# Substitutions in a minibinder against a Flavobacteriales DUF4843 protein

The surface that this binder covered, on a DUF4843 domain-containing protein from Flavobacteriales, was built mostly of β-strands, with short helices and loops at its margins. It presented a mixture of aromatic, aliphatic and polar side chains, several of them charged.

Target sequence: MKSSSKFAIIASFFLFISCAESLDFNQIDDYVYKPIFTGSLTYFTVVPADFFDSSGTIQQNSISETTNFDVLQSQFVKENLVKLDLDVAVKNEFNREVTIRVEFLNSNNVTVYTFTPIIIQGSNLNFKYKEEIEISANPSILNTTQVKITAELENTGIQMNLNDPSEFEFKSSVTMYIESSF

Starting sequence of the 69-residue minibinder: QNLPRFGLGKKYRAFLTLSGIFFKPDGTVRASRAVEQEIDSDENYSRLAIFEKLSKKFRRLLREEIASQ

In silico complex, binder last:
């Protein structure tokens, strides 16, 4: 057996070892990664007094608050987000209808998505609502940095009682569905 | 007190629940994992920073699970 044949056998063996190691390191990169991220969005409780001016004599019909919501600024989320869900749970002890408006805003306070108005009947203590958003149909939502929530009272022609301890409780969460290579 | 505030008179705990499915190239499930982080809510906290922290932790835990199988 010539010495050149022994070198060919040894060289072939090293090639097999190198390929096997490369395949092992690359296996995880071929997989599809579909994380689902859920986080709280807003939680608040208001009483009838919160709708009155500082004098306590004139009821305003709406109140609103804007807060930071910057998770969609993650480059990973921007590239891979497929769907976003809003989940809402409400306890409405008021004896009137409340309409909740949820808006996603960009850094310039411009609305980039408006959720369907959420209408909660008076005395509904276990209201649930879900809205699902496909990102491909609504790509501007990826510019969101803020959420604005407005609570509007039904106009019944009668003011609420300033001293009424009844509560309107709003809880919300956002779920992000992501599809990526790992 | 004309505008509502989040957590009026109280701090809220913020939850971020991460769950994920890791698929093999042929579309069958390789692994799944769920993690949860609870923190006190703060209107000034960056949800992005919390998400990035939990996403890193979640990916690490998922890789460890796959390696142990």
């Amino acid at each position: 057996m010539k010495s050149s044949s022994k070198f060919a056998i040894i060289a072939s063996f090293f090639l097999f070892i190198s390929c096997a190691e490369s395949l092992d390191f690359n296996q995880i990169d071929d997989y599809v990664y579909k994380p689902i991220f859920t986080g709280s969005l807003t939680y608040f409780t208001v009483v009838p007094a919160d709708f009155f001016d500082s004098s306590g004599t004139i009821q305003q019909n709406s109140i609103s608050e804007t807060t930071n919501f910057d998770v969609l600024q993650s480059q990973f989320v921007k590239e891979n987000l497929v769907k976003l869900d809003l989940d809402v749970a409400v306890k409405n002890e008021f004896n009137r209808e409340v309409t909740i408006r949820v808006e996603f805003l960009n850094s310039n306070n411009v609305t980039v998505y408006t959720f369907t108005p959420i209408i909660i009947q008076g005395s509904n203590l276990n209201f649930k609502y879900k809205e699902e958003i496909e990102i491909s149909a609504n790509p501007s939502i990826l510019n969101t940095t803020q959420v604005k929530i407005t609570a509007e009272l039904e106009n019944t022609g009668i003011q609420m009682n300033l001293n009424d301890p009844s509560e309107f409780e709003f809880k919300s969460s956002v779920t992000m569905y992501i599809e990526s290579s790992f | 007190q004309n505008l509502p505030r989040f957590g009026l008179g109280k701090k809220y705990r913020a939850f971020l629940t991460l769950s994920g499915i890791f698929f093999k190239p042929d579309g069958t499930v390789r692994a799944s994992r769920a993690v949860e982080q609870e923190i006190d809510s703060d209107e000034n906290y960056s949800r992005l920073a919390i998400f990035e922290k939990l996403s890193k932790k979640f990916r690490r835990l998922l890789r460890e699970e796959i390696a142990s199988q």

All structures and effects on binding described here were predicted by computation, and none was measured. Each design made one substitution in the reference, meaning the highest-ranked sequence up to that point. The starting sequence, which could not be placed reliably on the target, was the first reference.

## 1. L18R

L18R, in the binder's first strand, ranked lower than the reference and was dropped. Neither sequence had a dependable placement on the target, so contacts could not explain the difference. The substitution replaced a hydrophobic side chain with a long, charged one, which is generally costly to bury.

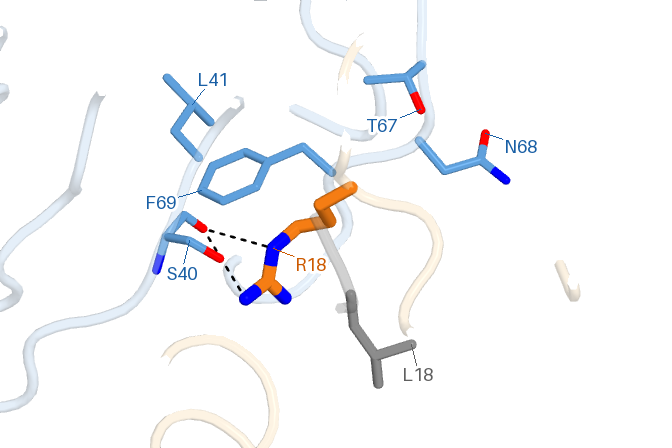
L18R near target S40, L41 and F69, with the old binder laid onto the new pose, the old side chain in gray, the new one in orange and target residues in blue. These views use one predicted model apiece and draw its polar contacts as dashes; the text follows the consensus of the predictions, so the two can differ.

## 2. R47M

R47M, in the binder's helix, gave a far better predicted binder and became the reference. With arginine, the binding geometry had been uncertain. Methionine settled among target F37, G39, F69, V71 and V174, while its backbone hydrogen-bonded to target D70. A flexible, uncharged side chain probably suited this largely hydrophobic patch much better than arginine, whose charge needs water or a polar partner.

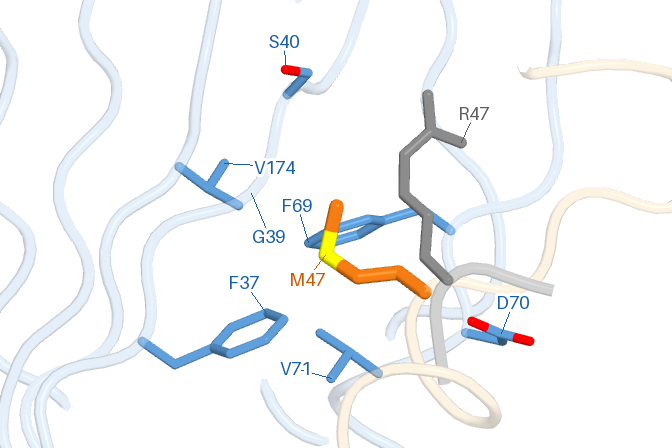
R47M with target F37, G39, F69, D70, V71 and V174.

## 3. A14L

A14L, in the first strand, was predicted to strengthen binding and was kept. Alanine had only grazed target S40, whereas leucine lay against both S40 and Y43, plausibly covering surface that a methyl group could not reach.

The binder also shifted. Its L3 and P4 met target T42, while its M47 drew away from target V174 and its Y45 lost a hydrogen bond to the target S40 backbone. The benefit may therefore not have been purely local.

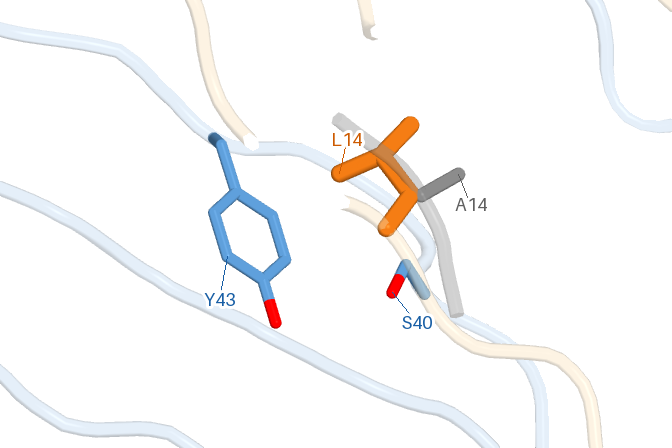
A14L beside target S40 and Y43.

## 4. F58L

The helix substitution F58L ranked higher and was carried forward. Both side chains rested on target Y33, so the local contact did not explain the gain. Elsewhere, binder F22 picked up target I28, Y31 and V32, while binder I66 lost target Y31. The smaller leucine may have let the surrounding residues settle differently.

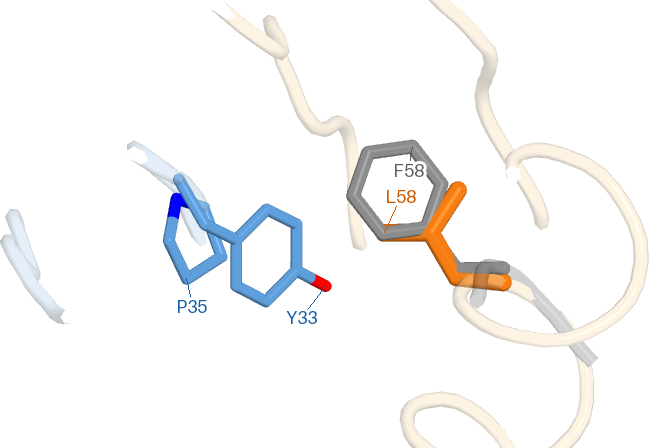
F58L with target Y33 and P35.

## 5. L8N

L8N, in the binder's N-terminal loop, left the ranking about the same, and the reference stood. Leucine had touched target T45, V47 and E167. Asparagine reached only T45 but preserved the backbone hydrogen bond to it, suggesting that leucine's extra packing contributed little.

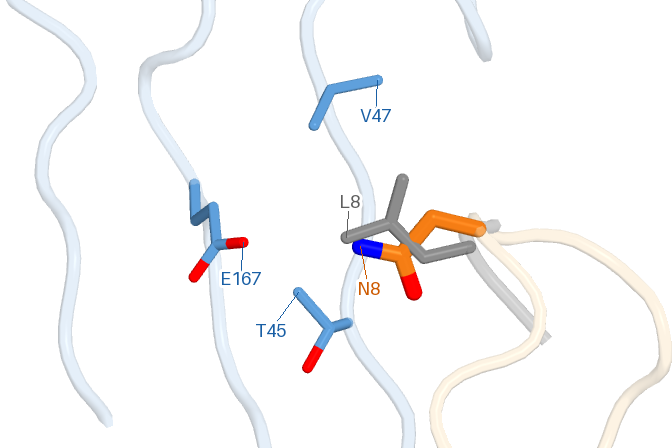
L8N near target T45, V47 and E167.

## 6. Y12R

Y12R, in the same loop, was predicted to weaken binding and was set aside. Tyrosine had nestled against target Y43, F44 and K171 and hydrogen-bonded to T45, including its backbone. Arginine stayed against target Y43, hydrogen-bonded to it and formed a salt bridge with E169, but gave up the other partners. Binder L8 also lost its backbone bond to target T45. The new polar contacts apparently could not make up for the fit of the tyrosine.

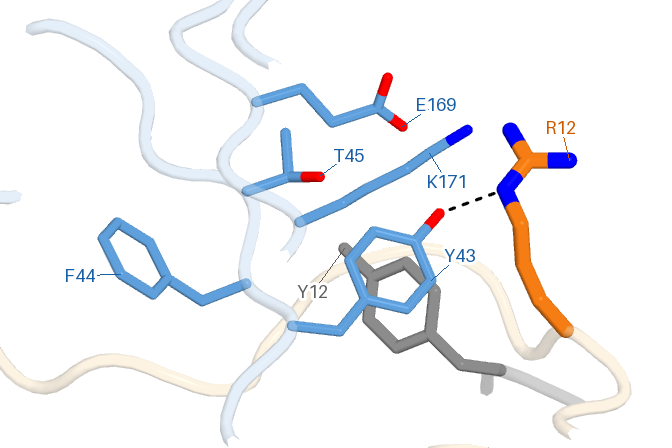
Y12R among target Y43, F44, T45, E169 and K171.

## 7. S19N

Predicted binding was essentially unchanged by S19N, so serine stayed. Both residues joined the binder's first strand to target I36 by backbone hydrogen bonding, an interaction that does not call for any particular side chain.

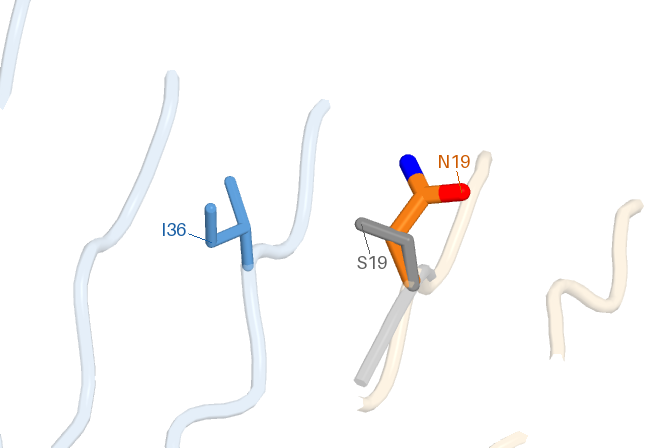
S19N beside target I36.

## 8. S19V

S19V ranked about level with the reference and was not adopted. The backbone bond to target I36 persisted. Valine generally favors strands, but it found no additional target partner here, and the position seemed indifferent to side-chain polarity.

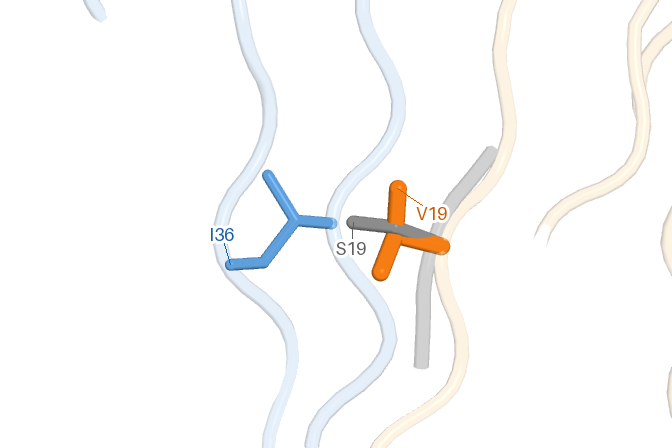
S19V beside target I36.

## 9. R59L

In the helix, R59L was predicted to be harmless but offered no advantage, leaving the reference in place. Arginine had lain against target Y33 and F182, and leucine retained only Y33. Neither the charge nor the longer reach appeared to matter much.

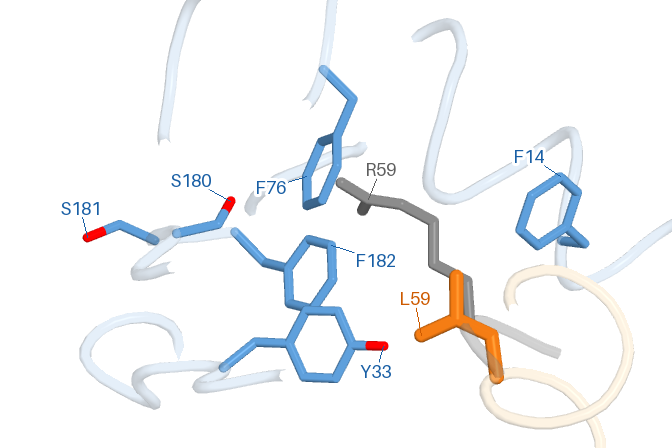
R59L with target residues including Y33, F76 and F182.

## 10. Y12F

Y12F made a poorer predicted binder, and tyrosine was retained. The ring still met target Y43, F44 and K171, but without the hydroxyl its hydrogen bonds to T45 disappeared. Binder L8 lost its backbone bond to target T45, and binder K10 its salt bridge to target E169. Both replacements of Y12 sacrificed the T45 hydrogen bonds and ranked lower, which suggested that the hydroxyl helped anchor this loop.

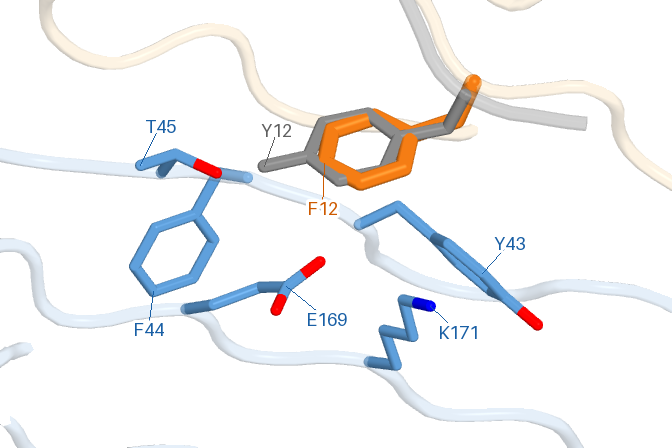
Y12F among target Y43, F44, T45, E169 and K171.

## 11. S19G

S19G was predicted to be harmful and was discarded. The backbone bond to target I36 survived, and although binder P4 lost target F44, that had also happened in neutral designs. The contacts thus offered no clear cause. Since serine, asparagine and valine were all tolerated, one reasonable inference was that glycine made the strand too flexible.

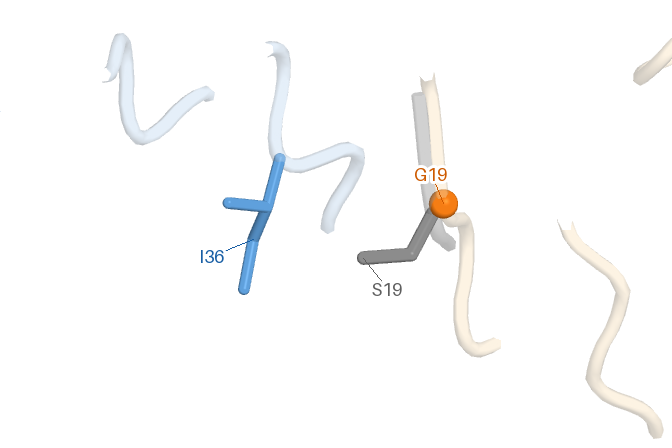
S19G beside target I36.

## 12. K10Q

The loop substitution K10Q made no appreciable difference to the ranking and was not kept. Lysine had touched target T45 and formed salt bridges with E167 and E169. Glutamine lost those bridges but stayed against T45 and hydrogen-bonded to it. Either the new bond compensated, or the bridges were worth little, as is common near solvent.

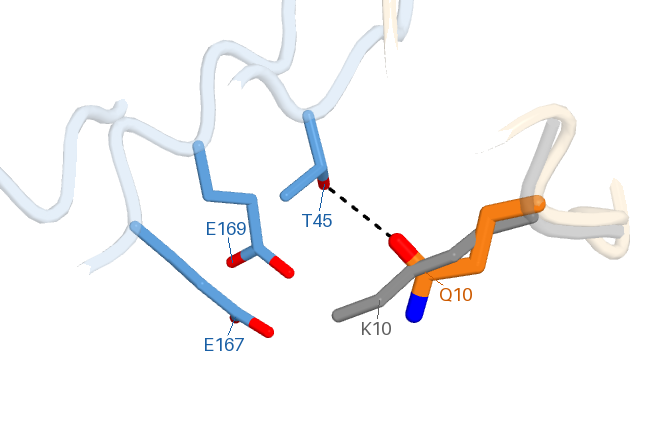
K10Q with target T45, E167 and E169.

## 13. R30A

With R30A, in the second strand, the design ranked alongside the reference and did not replace it. Alanine touched target Y31 as arginine had, so the long, charged side chain seemed dispensable. Binder L8 lost its backbone bond to target T45 here too, a reason not to blame that loss alone for the outcomes at position 12.

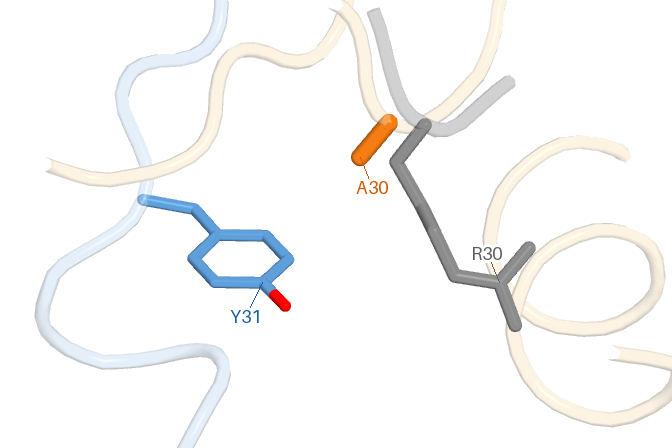
R30A next to target Y31.

## 14. F23M

F23M, in the first strand, was predicted to be neutral, and phenylalanine remained. Methionine kept both the backbone bond with target V32 and the packing against K34. Either nonpolar side chain could presumably lie along the hydrocarbon part of that lysine. Several contacts shifted elsewhere without a net effect.

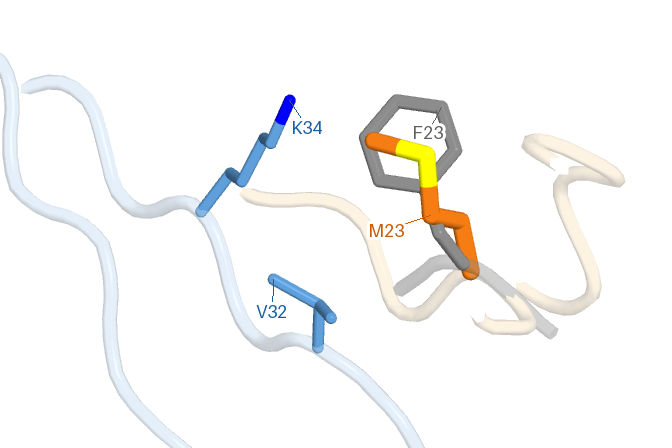
F23M with target V32 and K34.

## 15. L16F

L16F, also in the first strand, was predicted to be helpful and gave the new reference. Leucine and phenylalanine both contacted target F37 and G39, so no new partner accounted for the gain. Glycine leaves room above the backbone, and a broad ring may have filled that space beside F37 more completely.

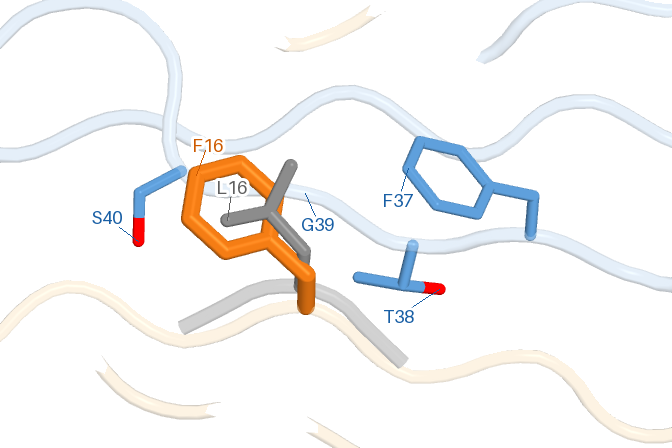
L16F against target F37, T38, G39 and S40.

## 16. F22V

Farther along that strand, F22V produced a better predicted binder and was carried forward. Phenylalanine had touched target I28, Y31, V32, Y33 and F182, while valine kept only Y31 and F182. Binder I66 gained contact with target F182 as binder R59 lost it. The contacts alone did not explain the improvement, but valine's preference for strands, or relief of crowding, may have outweighed the lost packing.

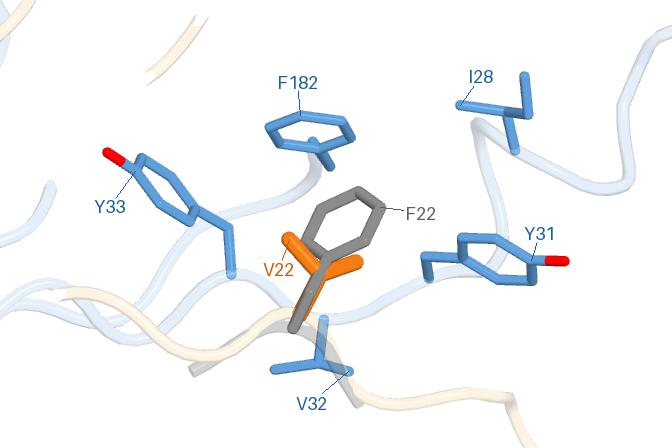
F22V among target I28, Y31, V32, Y33 and F182.

## 17. F23Y

The ranking held roughly steady with F23Y, which was not adopted. Like phenylalanine, tyrosine paired with the backbone of target V32 and leaned on K34. Its hydroxyl found no hydrogen-bonding partner on the target, in contrast to that of binder Y12.

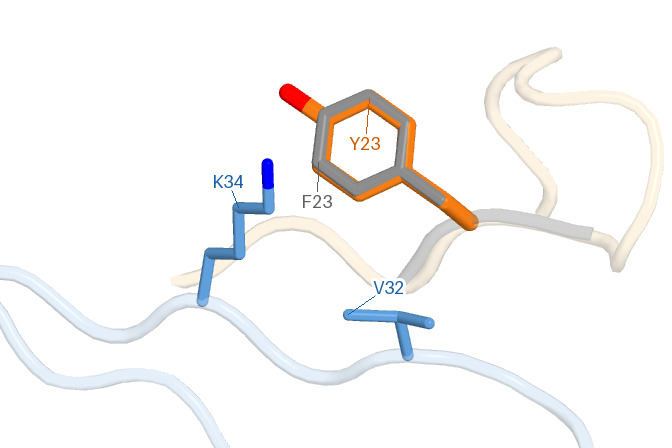
F23Y with target V32 and K34.

## 18. F51W

F51W, in the helix, was predicted neither to strengthen nor to weaken binding appreciably, so the reference was unchanged. Both rings contacted target F37, V71, F76, V77, M176 and I178. This hydrophobic patch seemed to have room for tryptophan without rewarding the extra bulk.

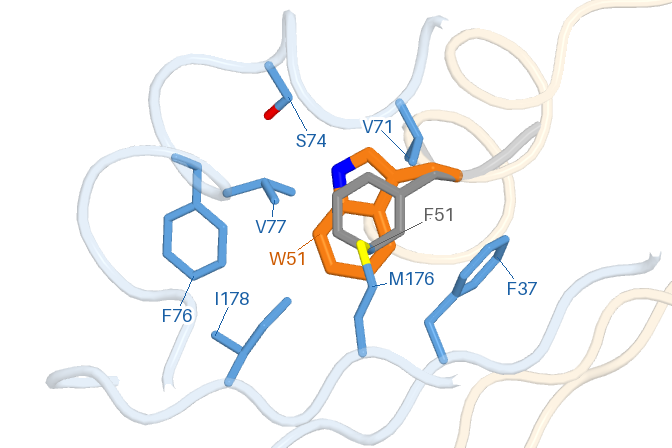
F51W among target F37, V71, F76, V77, M176 and I178.

## The final design and what the target favored

The best design overall was design 16, which carried A14L/L16F/F22V/R47M/F58L. It ranked far higher than the starting sequence, and its interface was predicted with confidence.

Final sequence: QNLPRFGLGKKYRLFFTLSGIVFKPDGTVRASRAVEQEIDSDENYSMLAIFEKLSKKLRRLLREEIASQ

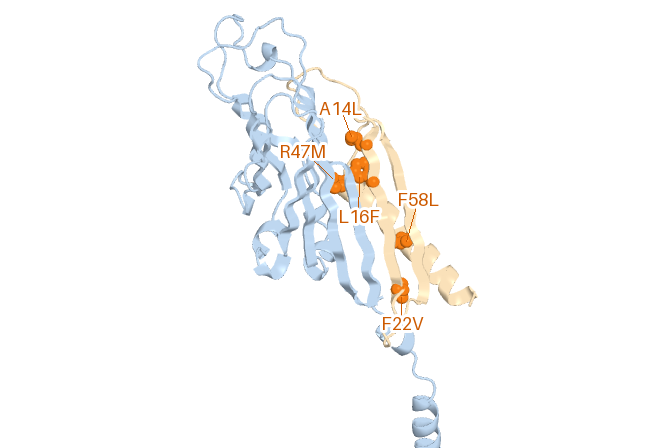
The whole final complex, with the target in pale blue, the binder in pale orange and the side chains that differ from the start as orange spheres.

The predictions favored a binder strand paired along the target, with binder F15, T17, S19, I21 and F23 making backbone hydrogen bonds to target S40, T38, I36, K34 and V32, respectively. The preferred side-chain size varied along this strand: leucine over alanine at 14 and phenylalanine over leucine at 16, but compact valine over phenylalanine at 22.

In the helix, they favored hydrophobic residues over the patch around target F37 and V71, with methionine at binder position 47, the largest predicted gain, and phenylalanine or tryptophan at 51. Leucine was preferred to phenylalanine at 58, against target Y33. In the loop, they favored tyrosine at 12, with its ring against target Y43 and F44 and its hydroxyl bonded to T45.

Binder positions 8, 10, 23, 30 and 59 tolerated the substitutions tried. The choices to avoid, according to the predictions, were arginine at 18 or 47, glycine at 19, and the loss of tyrosine at 12.